Designing a minibinder against a DUF4367 protein

The target is a DUF4367 domain-containing protein from Lachnospiraceae.

Target sequence: MYKKGMVIFCVVLMLMGCKAANQAEESVSLESSIAISKDDFLEEMKEMFEQSDNTFSYEDANKSILEGERVNITLNDSENMQVYIYESSDKAIEDAKRISLDGFSYTKSEGDEGMTTTIDWIDNPHFYKIQNIMILYLGNDETILDILSDSFGEQIAGS

Starting minibinder: MRRLTVEVKRKGRPPVELTIPLPDDADPPNAAAGFDPDAVVAFFEAVLGDPVEEVKLVFDDDGRPTGAVTVERRPA

In silico complex, binder last:
């Protein structure tokens, strides 16, 4: 009877999980308090991609494997990117270190214990980072890759 | 039809497997990225009453793979 309710409850918990808690702790973020605004960054990305004759839309998304606040981006109604916004550059750096160089695994360690997540992405992953923001592009469109590398530098992980 | 297949492995026990249909509006291109691994492991540990060694999540649309995630616990 309630088996589906337990699954929906689990999905809801994962959706609501850590949204508010870790953001409340940011108040002690000292020298790395310079952070790019989520809305400013998304607007700059939109402008950048639209000037290169791309359509750009975005929507807030649930938290995922990475700890940043996730935003889903759709380019040209078909290409997929994600932006992860962190409270500080240090937080983004910490999370980026957890990503394997090829972009297919994510490892969190707490002392001698750890959890490794292996992800079979739907396409080739390409991670970029700028200050408190991480960008994931899943795909191989050379025009998109050129825009990202020109704007944000060499990918920090991926294939 | 979009689906999620979950396989949970526990030490010394048969794997538990279930398949759940997904609504069309679930993170379709990045379905694998839309799950919190810590929450998934904690959920199955609570429901099954045993430590979980591994959770596999496989996403498909009418049998076409659309992503997968494998979460593994590493003991110290």
């Amino acid at each position: 009877m309630y088996k589906k309710g337990m699954v929906i409850f689990c999905v809801v918990l994962m959706l609501m999980g850590c949204k508010a808690a870790n953001q409340a702790e940011e108040s002690v973020s000292l020298e790395s308090s310079i952070a790019i605004s989520k809305d400013d960054f998304l607007e700059e990305m939109k402008e950048m991609f639209e000037q290169s004759d791309n359509t750009f839309s975005y929507e807030d998304a649930n938290k995922s494997i990475l700890e940043g606040e996730r935003v889903n981006i759709t380019l040209n109604d078909s290409e997929n990117m994600q932006v992860y916004i962190y409270e500080s550059s240090d937080k983004a750096i910490e999370d980026a270190k957890r990503i394997s160089l090829d972009g297919f695994s994510y490892t969190k360690s707490e002392g001698d214990e750890g959890m490794t997540t292996t992800i079979d992405w739907i396409d080739n992953p390409h991670f970029y980072k700028i200050q408190n923001i991480m960008i994931l592009y899943l795909g191989n469109d050379e025009t998109i890759l050129d825009i990202l590398s020109d704007s944000f530098g060499e990918q920090i992980a991926g294939s | 039809m979009r689906r999620l297949t979950v396989e949970v492995k526990r030490k010394g026990r048969p794997p538990v497997e279930l398949t759940i249909p997904l609504p069309d509006d679930a993170d379709p291109p990045n379905a694998a990225a839309g799950f919190d691994p810590d929450a998934v492991v904690a959920f199955f540990e609570a429901v099954l009453g045993d430590p979980v060694e591994e959770v596999k999540l496989v996403f498909d649309d009418d049998g076409r793979p659309t992503g997968a995630v494998t979460v593994e616990r590493r003991p110290a």

All structures and outcomes here come from computation, and none has been measured experimentally.

What does R74W do to the starting design, our first reference? The binder's R74, on its fourth strand, makes a backbone hydrogen bond with target G114. Predicted affinity increases greatly, and the variant becomes the reference. W74 keeps that bond, adds one to T116, and packs against the target's T107, S109 and D112 through M115. The broad, rigid indole probably covers this surface better than a flexible arginine.

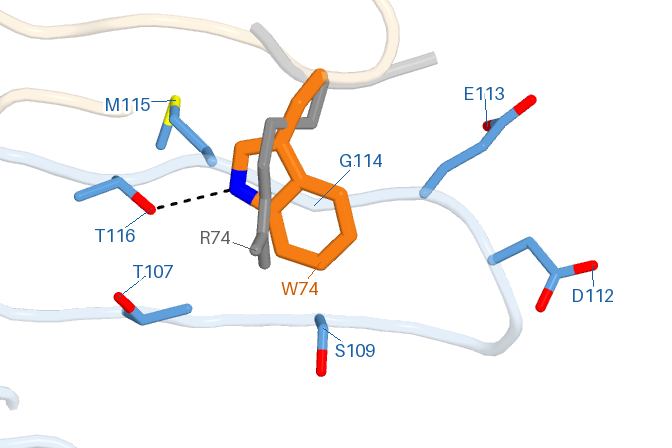
R74W beside target T107, S109 and D112 through T116, with the old side chain gray, the new one orange and target residues blue. Throughout, dashed lines are the polar contacts of just the one model drawn; some don't hold up in repeat predictions, and the text doesn't count them.

How about P29E + F35D, both in a binder loop? P29 grazes target I122, while F35 packs against target I65 and shares a backbone hydrogen bond with it. The pair is computed to be highly unfavorable, with no reliable binding pose. Losing proline's rigidity or putting a charge beside the nonpolar I65 could be responsible.

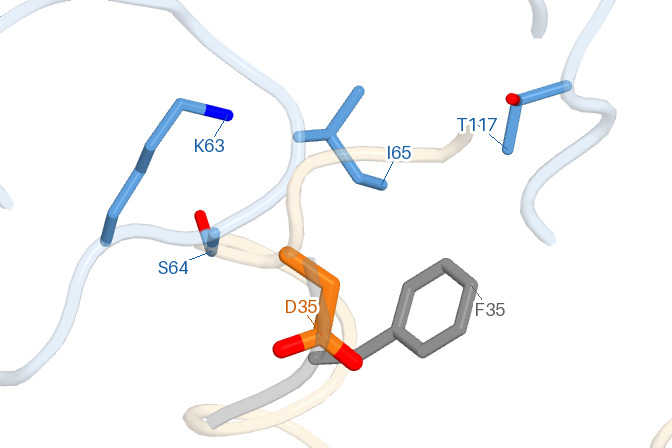
F35D, overlaid on the reference pose, near target K63, S64, I65 and T117.

What happens with D38F in the binder's first helix? D38 forms a salt bridge with target K108 but also sits near the like-charged E67. Predicted affinity decreases. F38 finds no lasting contact, the pose shifts, and the binder loses the F35 backbone bond to target I65 and the D36 salt bridge to target K63. This charged neighborhood seems to offer an aromatic ring little.

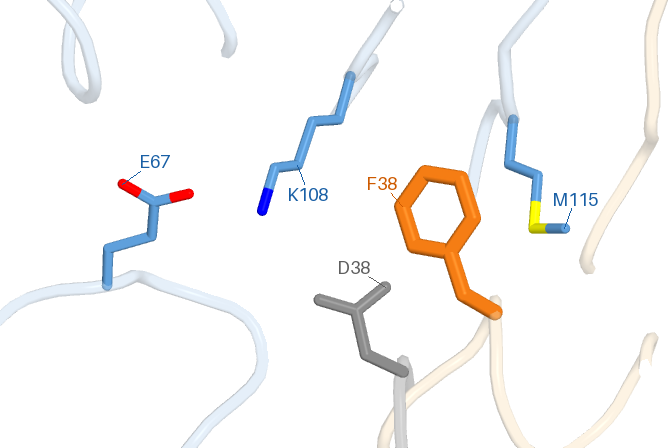
D38F with target E67, K108 and M115.

Next is E72F: does it matter? The binder's E72, on the fourth strand, pairs with target T116 through its backbone. Predicted affinity is essentially unchanged, so the reference stays. F72 keeps the pairing and also packs against T116, apparently to little benefit.

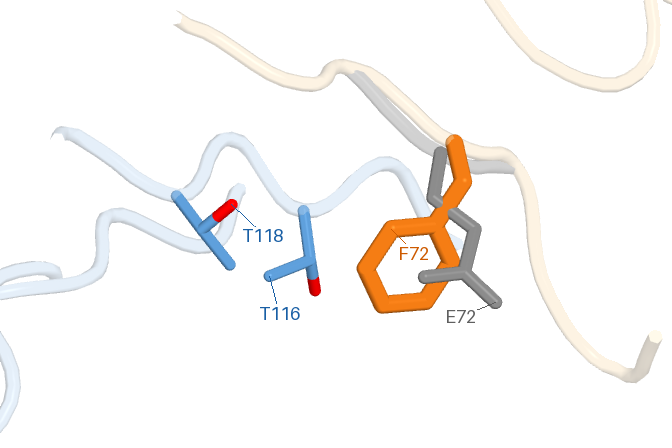
E72F with target T116 and T118, the old binder overlaid on the new pose.

What of F35Y, which adds a hydroxyl to the binder ring that rests on target I65? The replacement is computed to be neutral and is not kept. Y35 only brushes target S64 and I65, while binder R73 now packs against target M115. The close I65 contact may be dispensable, or offset by the new one.

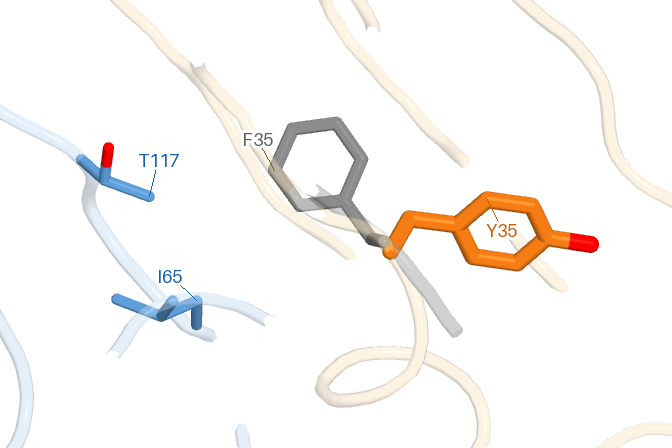
F35Y with target I65 and T117.

And E72T, again at the binder position paired with target T116? Predicted affinity holds about level. The pose shifts, but the backbone bond survives. With glutamate, phenylalanine and threonine faring alike, this position probably contributes mainly through its main chain.

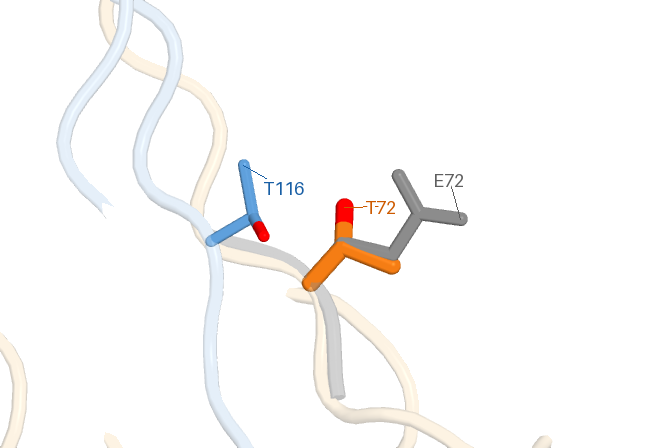
E72T with target T116, the old binder overlaid on the new pose.

Where does F35R + W74R lead? In the reference, F35 lies against target I65 and W74 covers the target surface around G114. Predicted affinity decreases sharply, and no dependable pose emerges. W74R undoes the first round's gain, which could by itself account for a large drop, so the share due to F35R is unknown.

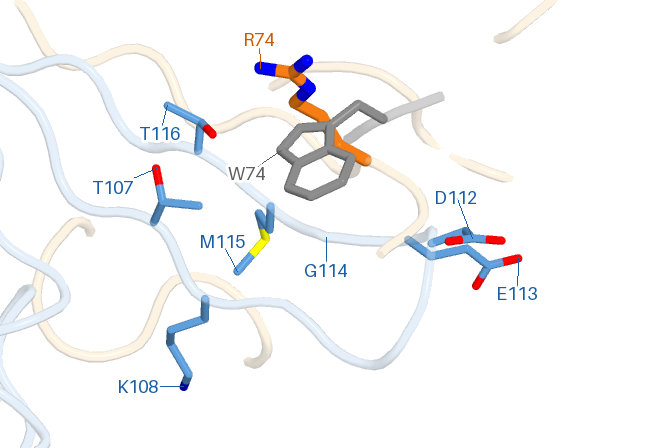
W74R, overlaid on the reference pose, near target T107, K108 and D112 through T116.

What follows from D36Q? The binder's loop residue D36 packs against target K63 and forms a salt bridge with it. There is no appreciable change in predicted affinity, and the reference stands. Q36 makes only glancing contact with target K63 and S64, and binder V41 now meets target M115. The salt bridge appears replaceable.

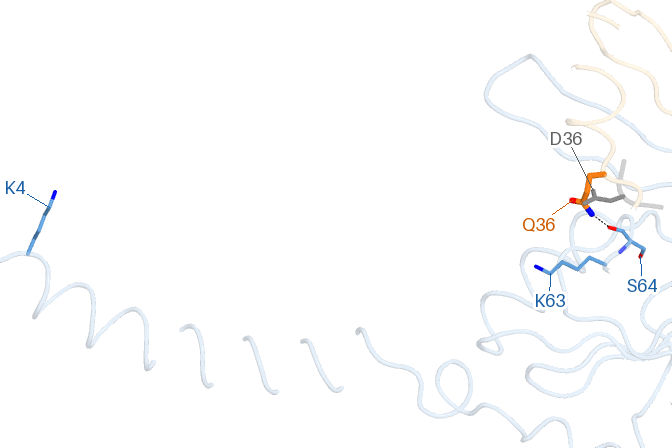
D36Q with target K4, K63 and S64.

Does R73K make a difference? R73, on the binder's fourth strand, skims target G114 and M115. This swap is computed to be neither favorable nor unfavorable. K73 packs against M115, and the binder's I20 and F43 pick up contacts near the target's N-terminus, but these seem to add little.

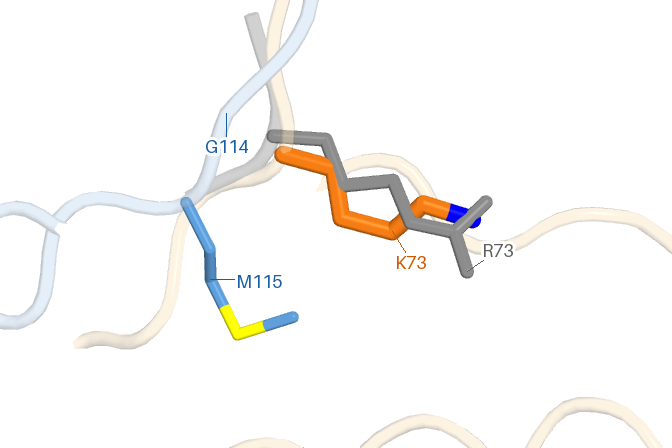
R73K with target G114 and M115, the old binder overlaid on the new pose.

How does W74Y compare? The binder's W74 spreads from target T107 and S109 to the stretch around G114, and hydrogen bonds to T116. Predicted affinity decreases. Y74 retains much of the packing and hydrogen bonds to target S109, but loses the D112 contact and the T116 bond. Tryptophan's larger ring system and its NH donor likely fit this patch better.

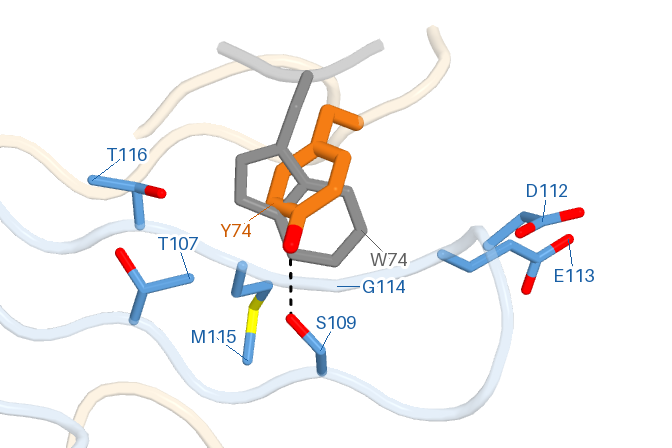
W74Y with target T107, S109 and D112 through T116.

What about P28Y, at a binder loop residue in faint contact with target N72? Predicted affinity stays about where it was. Y28 has no consistent partner; elsewhere, binder R73 gains packing on target M115 and binder N30 loses it on target I122. The new ring probably has nothing within easy reach.

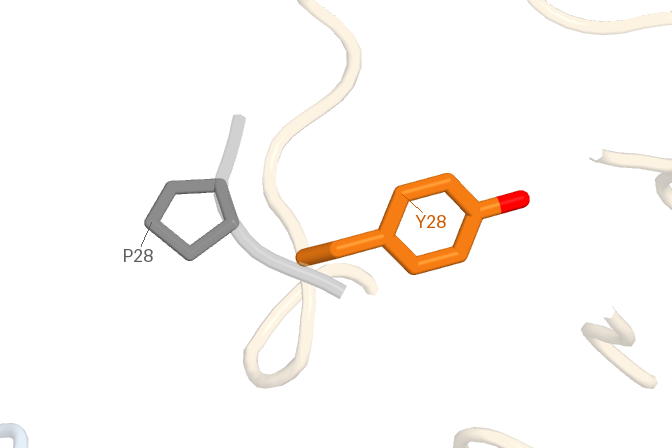
P28Y, the old binder overlaid on the new pose, with no target residue close enough to draw.

What comes of F35W + R73N? The binder's F35 sits against target I65, and R73 lightly touches target G114 and M115. The combination is computed to be strongly unfavorable and yields no trustworthy pose. Tryptophan might crowd the loop, or asparagine, a poor strand former, might unsettle the fourth strand, but this round cannot separate the two.

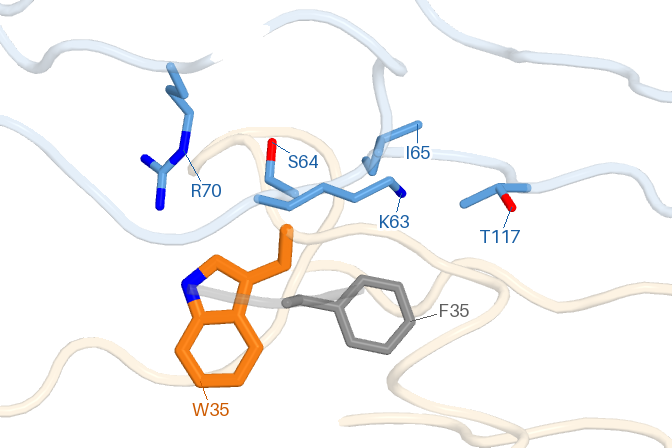
F35W, overlaid on the reference pose, near target K63, S64, I65, R70 and T117.

How does A33P + F44Y fare? The binder's loop residue A33 just reaches target R70, and F44, in the first helix, has no regular target contact. Predicted affinity increases, making this the new reference. P33 packs against target I65 and W121, and its backbone hydrogen bonds to S64, while Y44 stays out of contact.

Nearby, binder N30 gains a hydrogen bond to the backbone of target D120, and binder A31 engages target Q82 and I122. The F35 backbone bond and N30's packing on target L138 are lost. Proline may brace the loop in a well-fitting shape, though neither replacement is tested alone.

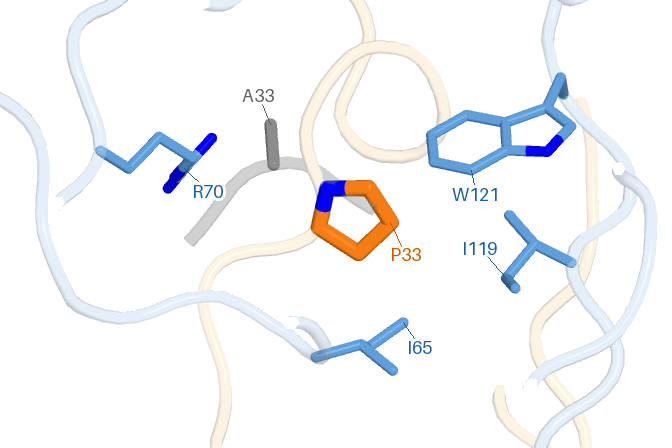
A33P with target I65, R70, I119 and W121.

What is the effect of A31G + T70W? The binder's A31 packs on target I122 and hydrogen bonds to Q82 through its backbone, while binder T70 pairs with the backbone of target T118. The result is computed to be unfavorable. G31 loses the I122 packing and bonds to target R70 instead of Q82; W70 keeps the pairing without adding contacts. A looser loop is a plausible cause, but the tryptophan could also contribute.

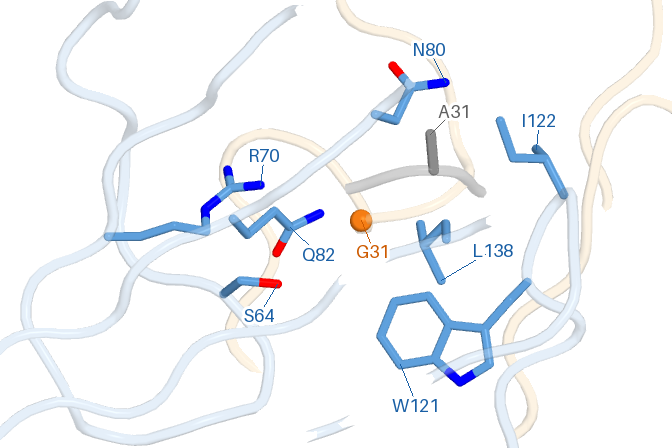
A31G with target S64, R70, N80, Q82, W121, I122 and L138.

What does D36T do at the binder position salt-bridged to target K63? Predicted affinity increases, and the replacement joins the reference. T36 only grazes target K63 and S64, binder P37 gains packing on target M115, and binder D38 loses its salt bridge to target K108. Glutamine here was neutral in an earlier background, so removing the charge is unlikely to be the whole explanation. Threonine may help seat the adjoining helix, though the contacts leave this open.

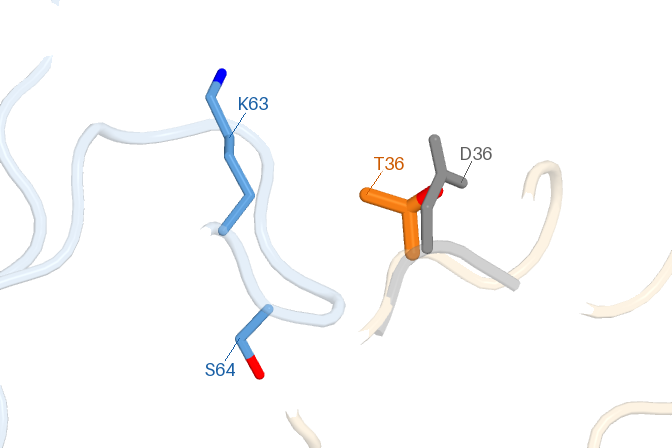
D36T with target K63 and S64.

And what does N30F bring? The binder's loop residue N30 packs along target D120, W121 and I122, hydrogen bonding to the backbones of D120 and I122. A large decrease in predicted affinity follows. F30 still touches W121 and I122, but both bonds vanish, as does the packing of binder P33 on target W121 and binder V69 on target I119. Asparagine's small amide likely anchors the loop in a way that a bulky nonpolar ring cannot.

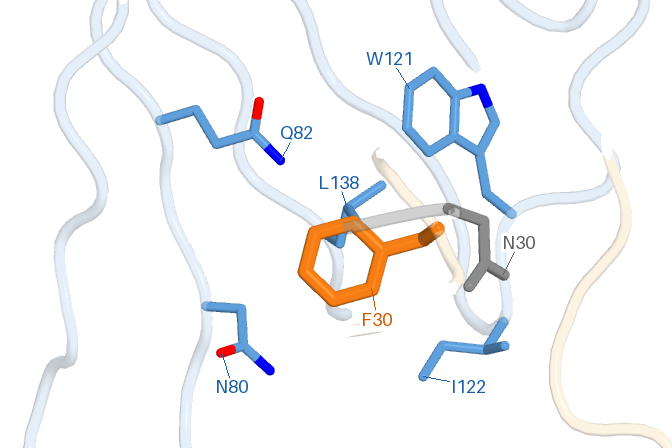
N30F with target N80, Q82, W121, I122 and L138, the old binder overlaid on the new pose.

The best design overall carries A33P + D36T + F44Y + R74W. Its interface is modelled with confidence, and its predicted affinity is far above that of the start.

Final minibinder: MRRLTVEVKRKGRPPVELTIPLPDDADPPNAAPGFTPDAVVAFYEAVLGDPVEEVKLVFDDDGRPTGAVTVERWPA

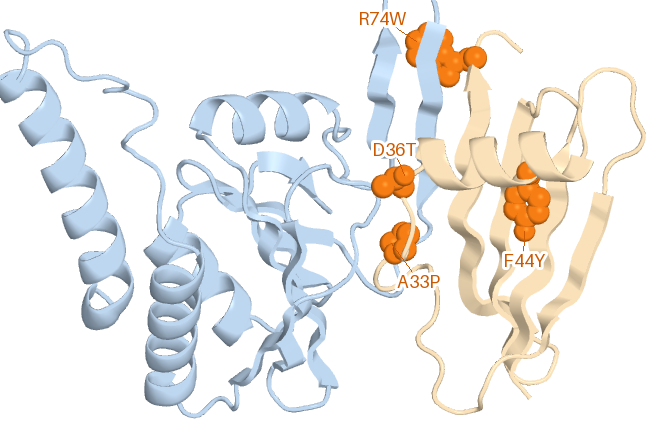
The final complex, with the target pale blue, the binder pale orange and the side chains that differ from the start as orange spheres.

For this target, the predictions favor a binder strand whose backbone, at positions 68, 70, 72 and 74, pairs with the target's D120, T118, T116 and G114. Position 72 tolerates varied side chains, whereas 74 does best with tryptophan, ahead of tyrosine and arginine. Nonpolar side chains fill out the interface, with binder V69 on target I119, and binder P37, V41 and V71 on target M115.

In the binder's loop, the predictions favor a hydrogen-bonding asparagine at 30 and threonine at 36, with no apparent need for salt bridges to target K63 or K108. Alanine at 31 and proline at 33 suit the target's nonpolar I65, W121 and I122, though that evidence comes from paired replacements. The calculations argue against phenylalanine at 30 or 38. Position 35 accepts phenylalanine or tyrosine, while aspartate, arginine and tryptophan there deserve caution, each having appeared only in a pair that lost a reliable pose.